User: The target is a phage replisome organiser N-terminal domain-containing protein from Bacillota, possibly just one domain of it.

Target sequence: MKDIFWIKLDSGFYQNRKIRKIVQSENGYVKVAVWINLLCIAGNTNDNGLLFFSSKEPYSVELLAEEMRLSEDFIRESIALFEKREMIEIENNVWAIKNWEKYQNIGKMAAVREYNKMKKREERARRKESLALRNLSKTSPKSQATE

Starting minibinder: GFFPNFSPKQRRRLEDLIEFVVPLMKTLKKLKKEGKLSSDQVRDLAKLAVRLLQSFLENDGDYIYLPFPRR

Predicted starting complex, target first:
């Protein structure tokens, strides 16, 4: 059983100046979809915005095009535009989201994890108390069966 | 409308999201009509638009939470 991971995207992302430049390009709305997918990939990689297909294999135009079912030329064009707009950087054929901390807010993620951990403890305590009260008052097997 | 719990800020953000989603879907339809995308490719890309809207509505509108691709 694996943890579910999420990226956190400001709902006003479409008004970002760089995003609006992307949408002005040919089929630019689809390039923004590629960009959002790259953010999700960087989250899954969980390595400071690096974009890896597997632990030893960085993403390439070919791998991303196959995954997204888009042409390699379109993906290459998209990646080049993201690099030109300083949304990604590429070094030694490894792609990285520039300013990745902005999309994660690592300090806020730690606070969210602590809050969720506290809420889970509170839920478990309430469930234990509720079950104890039911067990003290229960005389019906049917109530036990519906748990 | 029907969303009385949305603040004016949240309504503006929903409108902004729709201003991205609608042209995205129009672009996908155009590319399908031109033979540059299949119906399956359009469906896969349209799922992103659905996820953006669902997450916005489920989370009170300040942030969109998108799951990572899974194995």
């Amino acid at each position: 059983m694996k943890d579910i991971f999420w990226i956190k995207l400001d709902s006003g992302f479409y008004q970002n100046r760089k995003i609006r430049k992307i949408v002005q390009s040919e089929n630019g709305y689809v390039k923004v979809a590629v960009w959002i997918n790259l953010l999700c990939i960087a989250g899954n990689t969980n390595d400071n915005g690096l974009l890896f297909f597997s632990s030893k294999e960085p993403y390439s135009v070919e791998l991303l095009a196959e995954e997204m079912r888009l042409s390699e030329d379109f993906i290459r064009e998209s990646i080049a535009l993201f690099e030109k707009r300083e949304m990604i950087e590429i070094e030694n054929n490894v792609w990285a989201i520039k300013n990745w901390e902005k999309y994660q807010n690592i300090g806020k993620m730690a606070a969210v994890r602590e809050y969720n951990k506290m809420k889970k403890r509170e839920e478990r305590a309430r469930r234990k108390e509720s079950l104890a009260l039911r067990n003290l008052s229960k005389t019906s097997p049917k109530s036990q069966a519906t748990e | 409308g029907f969303f009385p719990n949305f603040s004016p800020k949240q309504r503006r953000r929903l409108e902004d999201l729709i201003e991205f989603v609608v042209p995205l879907m129009k672009t996908l339809k155009k590319l399908k009509k031109e033979g540059k995308l299949s119906s399956d490719q359009v469906r896969d890309l349209a799922k992103l638009a659905v996820r953006l809207l669902q997450s916005f509505l489920e989370n009170d509108g300040d942030y969109i939470y998108l799951p990572f691709p899974r194995r």

How does the design sit?

Expert: The structures are modelled, and every binding outcome is a prediction drawn from them rather than a measurement. The binder's first helix lays L17, F20 and L24 across the target's F13, Y14, Y29 and V30, while its R13 forms a salt bridge with the target's D10. From the second helix, L48 meets the target's A33 and I36. Binder residues I64 to F68, a strand and the following loop, pair backbones with the target's F5 to L9.

User: What do T27E, D40E and F68Y do together?

Expert: Predicted affinity rises, and this mutant becomes the parent. In the first helix, E27 adds hydrogen bonds to the backbone of the target's G28, Y29 and V30. In the second, the longer E40 reaches a salt bridge with the target's R69. Y68 keeps most of the ring's packing and adds a hydrogen bond to the target's G43 backbone. Any of these could contribute.

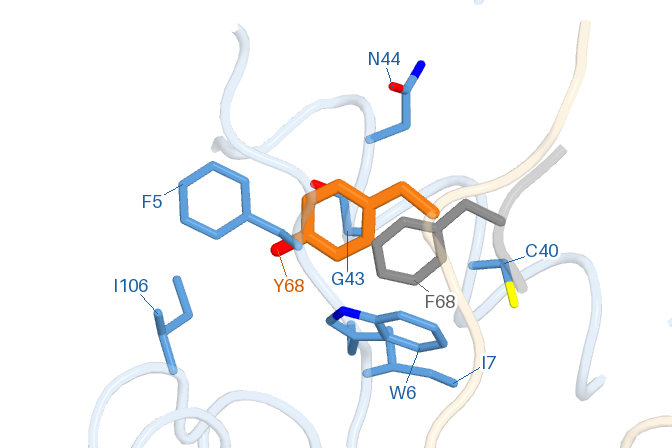
F68Y near the target's F5, W6, G43 and N44, with the old side chain gray, the new one orange and target residues blue. Throughout, dashed lines are the polar contacts of just the one model drawn; the description keeps to bonds found in a majority of the models.

User: And S39A, D62N and Y68F?

Expert: This mutant underperforms in silico. Position 39 has no lasting target contact, and loop residue N62 keeps its backbone bonds to the target's S11. F68 loses the hydrogen bonds to the target's G43 and F5, the likeliest cost.

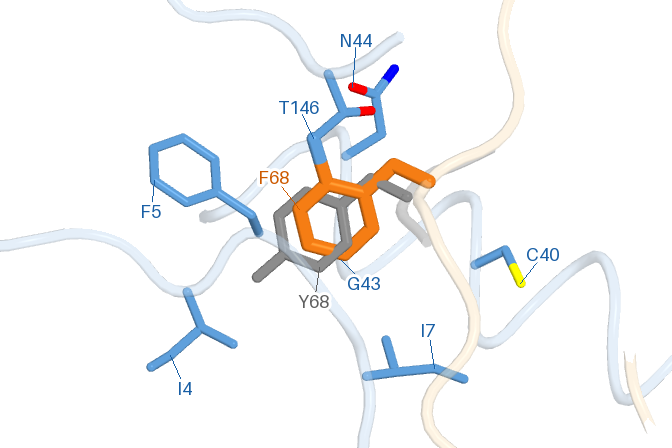
Y68F beside the target's F5, G43 and N44.

User: What about R13Y, D60N and P69S?

Expert: They are predicted to diminish binding. Y13 rests against the target's S11 and G12 but gives up the D10 salt bridge and S11 hydrogen bond. That probably matters most, since loop positions 60 and 69 have little target contact here.

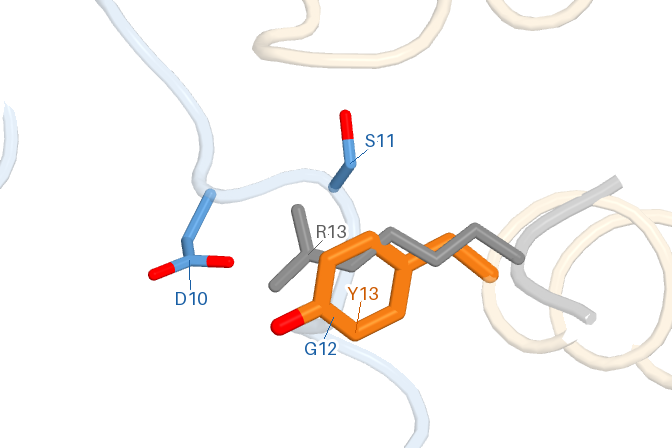
R13Y with the target's D10, S11 and G12.

User: Y65S alone?

Expert: Predicted affinity falls. Serine in the strand still touches the target's W6 and K8, even hydrogen-bonding to K8, but presumably covers them less well than a ring does.

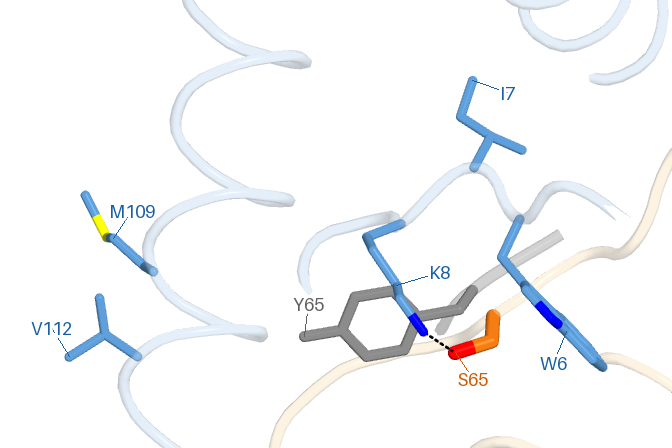
Y65S next to the target's W6 and K8.

User: How do R13M, E58M and Y63G fare?

Expert: They are predicted to be severely damaging. Neutral M13 cannot form the salt bridge with the target's D10, G63 loses tyrosine's packing on the target's K8 and D10, and the binder shifts position. Position 58 stays out of contact. Losing both holds around D10 may explain the drop.

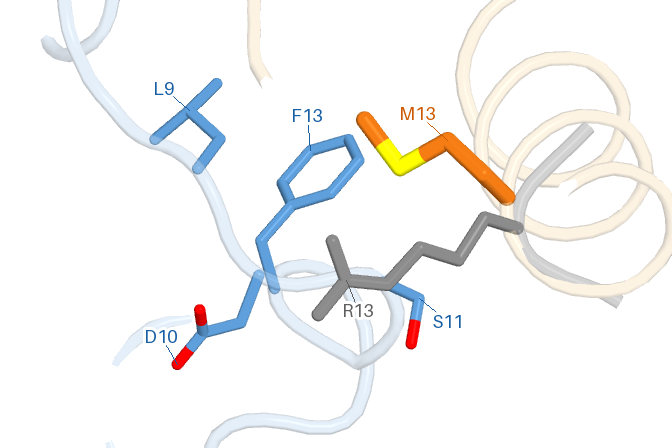
R13M near the target's L9, D10 and S11, with the old binder overlaid on the new pose.

User: What happens with P23K?

Expert: It is predicted to boost binding and is carried forward. Lysine lies against the target's Y29 as proline does, and the binder's D16 gains contact with the target's Y14. Proline disrupts helical hydrogen bonding, so replacing it may steady the first helix.

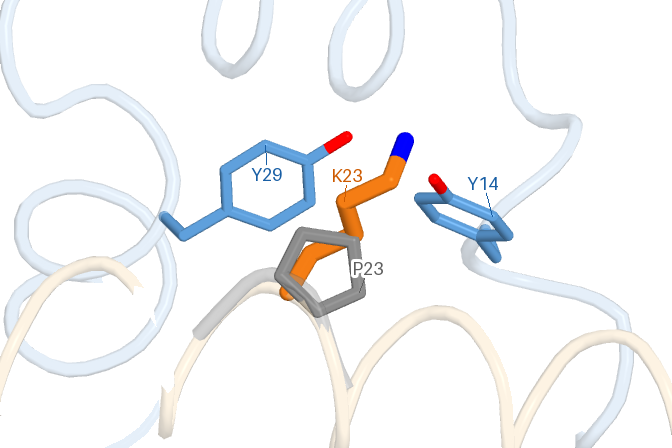
P23K by the target's Y14 and Y29.

User: K36I, Q41G and Y63E?

Expert: The trio outperforms in silico, giving a new parent. In the loop between the helices, K36 has no steady contact, whereas I36 packs against the target's F74 and forms a backbone bond with its S71. G41 gives up a hydrogen bond to the target's R69, and E63 keeps contact with its K8 but not D10. The new hydrophobic contact is a plausible cause, though it is not isolated.

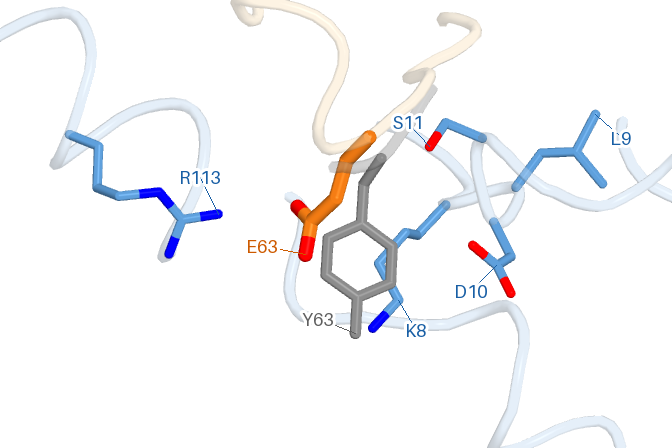
Y63E near the target's K8, D10 and R113.

User: What of F3V, Y65Q and R70P?

Expert: They are predicted to be tolerated, with no clear gain, so the parent stays. Loop positions 3 and 70 contribute little contact. Q65 leaves the target's K8 but stays on W6, perhaps covering it better than serine can.

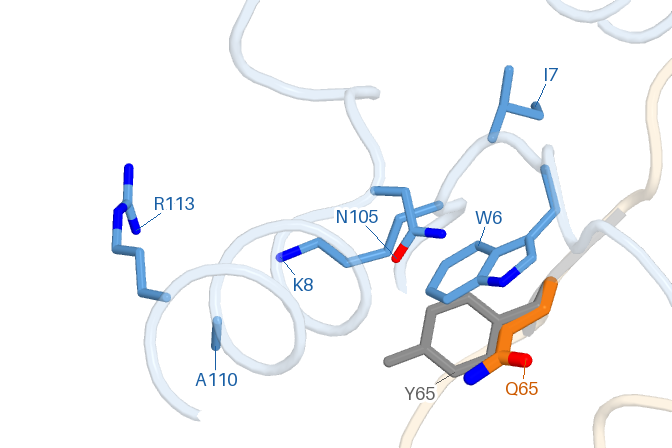
Y65Q alongside the target's W6 and K8.

User: And Y65Q with L66Y and P69S?

Expert: Here predicted affinity falls. Q65 again touches only the target's W6, and S69 loses proline's contact with the target's C40. In the strand, Y66 keeps leucine's contacts with the target's I7 and C40 and reaches its I36. Since Y65Q appears in a tolerated mutant, suspicion rests on the other two.

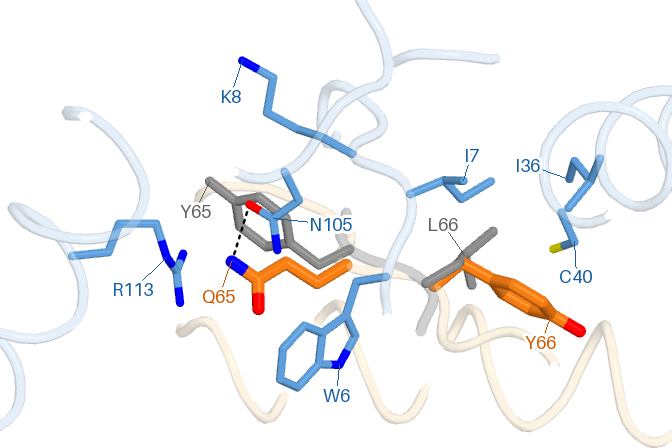
L66Y and Y65Q among the target's W6, I7, K8, I36 and C40.

User: What does L66Y do by itself?

Expert: It underperforms in silico. The backbone bond to the target's I7 survives, but the binder's D16, L17 and E19 lose contacts with the target's Q15, F13 and Y14 respectively. The bulkier ring may unsettle the neighbouring helix.

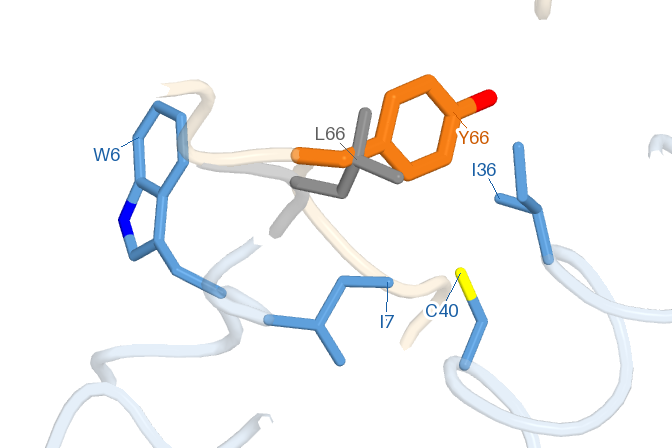
L66Y against the target's I7, I36 and C40.

User: L52A?

Expert: This mutation is predicted to be damaging. L52, in the second helix, only grazes the target's L9 and I36. Alanine loses even that, and the same first-helix contacts weaken, so leucine may support the binder's own packing.

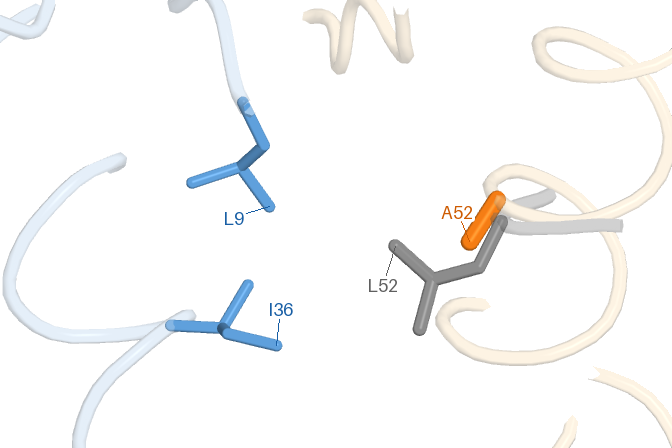
L52A facing the target's L9 and I36.

User: How about F20Y, L24F and E27Q?

Expert: Together they lower predicted affinity. All lie in the first helix. Y20 loses the target's V32, F24 keeps leucine's partners, and Q27 loses the bond to the target's G28 backbone. Glutamate's charge may suit the backbone amides at the start of that target helix better.

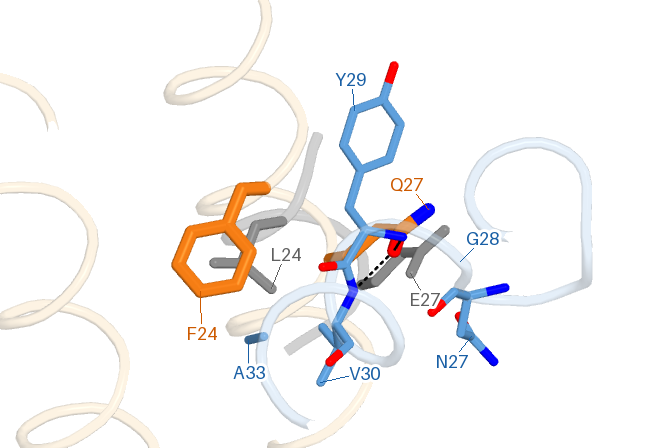
E27Q and L24F near the target's G28, Y29, V30 and A33.

User: L37V, E40Q and N59D?

Expert: Predicted affinity is about level, and the parent is kept. Loop residue V37 still meets the target's L70, Q40 still meets its R69, and position 59 stays clear. E40 no longer forms a salt bridge in this parent, which may make its charge dispensable.

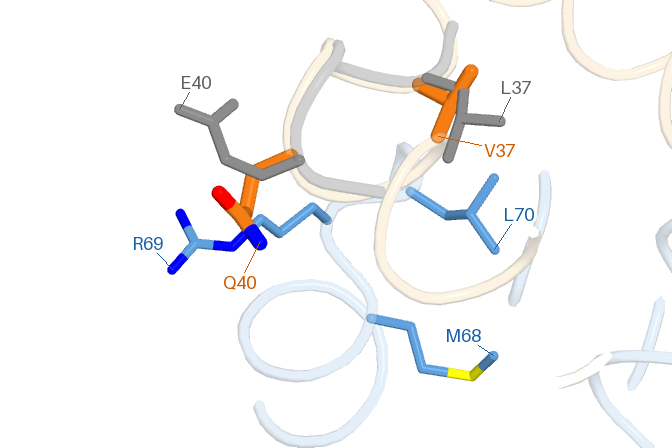
L37V and E40Q beside the target's R69 and L70.

User: What does G61V do?

Expert: It is predicted to diminish binding. The backbone bond to the target's S11 remains, yet first-helix contacts with its F13, Y14 and Q15 are lost. The loop may need a backbone shape that glycine adopts easily and branched valine resists.

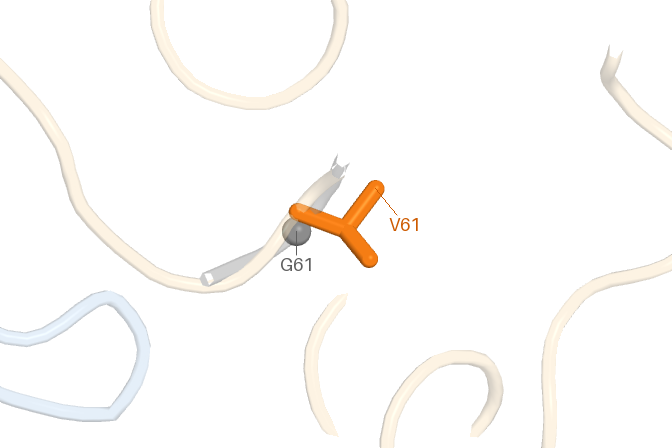
G61V, with no target residue near enough to be drawn.

User: And D16R, L66Y and P67G?

Expert: The combination underperforms in silico. R16 loses aspartate's hydrogen bond to the target's Q15, and G67 loses proline's packing on its W6. Y66 retains the target's I7 and C40, but is unfavorable even alone, so the other two mutations' effects are uncertain.

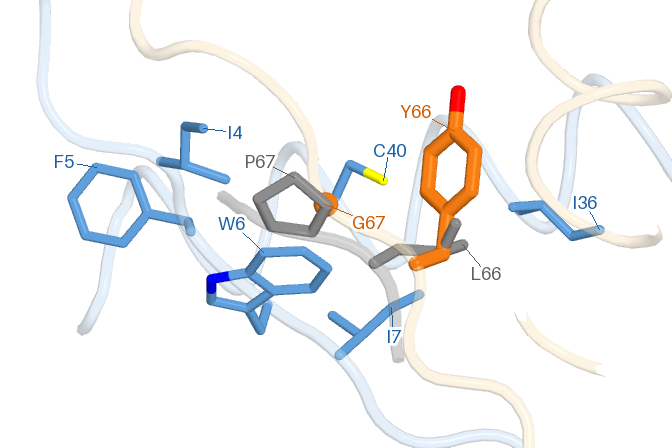
L66Y and P67G near the target's W6, I7 and C40.

User: What about F20D, I36S and P69Y?

Expert: Predicted affinity drops. D20 gains a salt bridge with the target's R20 and hydrogen bonds to its Q15 and Y29, but abandons its F13 and V32. S36 loses the target's F74 and S71 contacts, and Y69 trades the target's C40 for K2. The polar gains apparently cannot replace the hydrophobic packing.

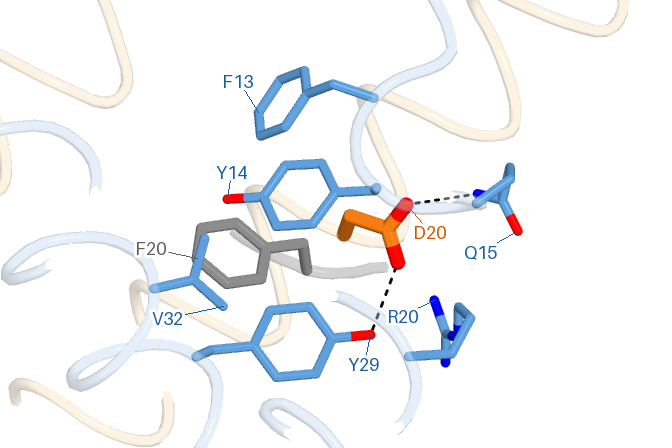
F20D among the target's F13, Q15, R20, Y29 and V32.

User: L31R, L37W and P67V?

Expert: They are predicted to be damaging. Near the end of the first helix, R31 gains a salt bridge with the target's E26 but leaves its V30 and F74. W37 spreads onto those two residues, and V67 stays on the target's W6. The binder's K30 also loses its hydrogen bond to the target's N27. The contacts do not single out a cause.

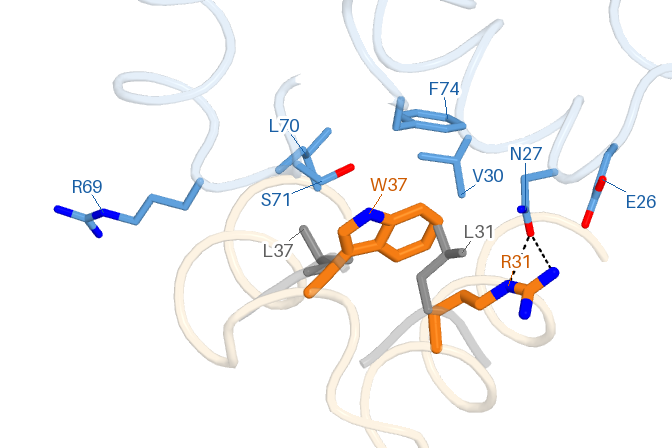
L37W and L31R around the target's E26, V30, L70 and F74.

User: Which design comes out best, and what does this target want?

Expert: The best carries T27E, D40E, F68Y, P23K, K36I, Q41G and Y63E. It far outperforms the start in silico, with a confidently predicted interface.

Final sequence: GFFPNFSPKQRRRLEDLIEFVVKLMKELKKLKKEGILSSEGVRDLAKLAVRLLQSFLENDGDEIYLPYPRR

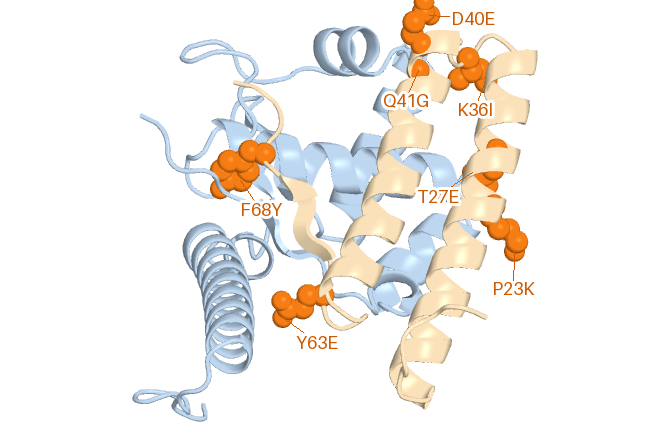
The final complex, with the target pale blue, the binder pale orange and side chains that differ from the start as orange spheres.

The predictions favor a first helix with hydrophobic L17, F20 and L24 covering the target's F13, Y14, Y29 and V30, and lysine over proline at 23. Around that core, they favor R13 for the target's D10, D16 for its Q15 and E27 for its G28 to V30 backbone. Binder L31 and I36 supply nonpolar cover for the target's F74. Several of these preferences rest on grouped mutations and are less certain.

They also favor a binder strand paired with the target's F5 to L9, with leucine at 66, a side chain larger than serine at 65, and Y68 beside the target's G43. Binder G61 and L52 are worth keeping despite little side-chain contact with the target. The changes to avoid, by these predictions, are removing the charge at 13, putting tyrosine at 66, and trading hydrophobic packing at 20 or 31 for a salt bridge.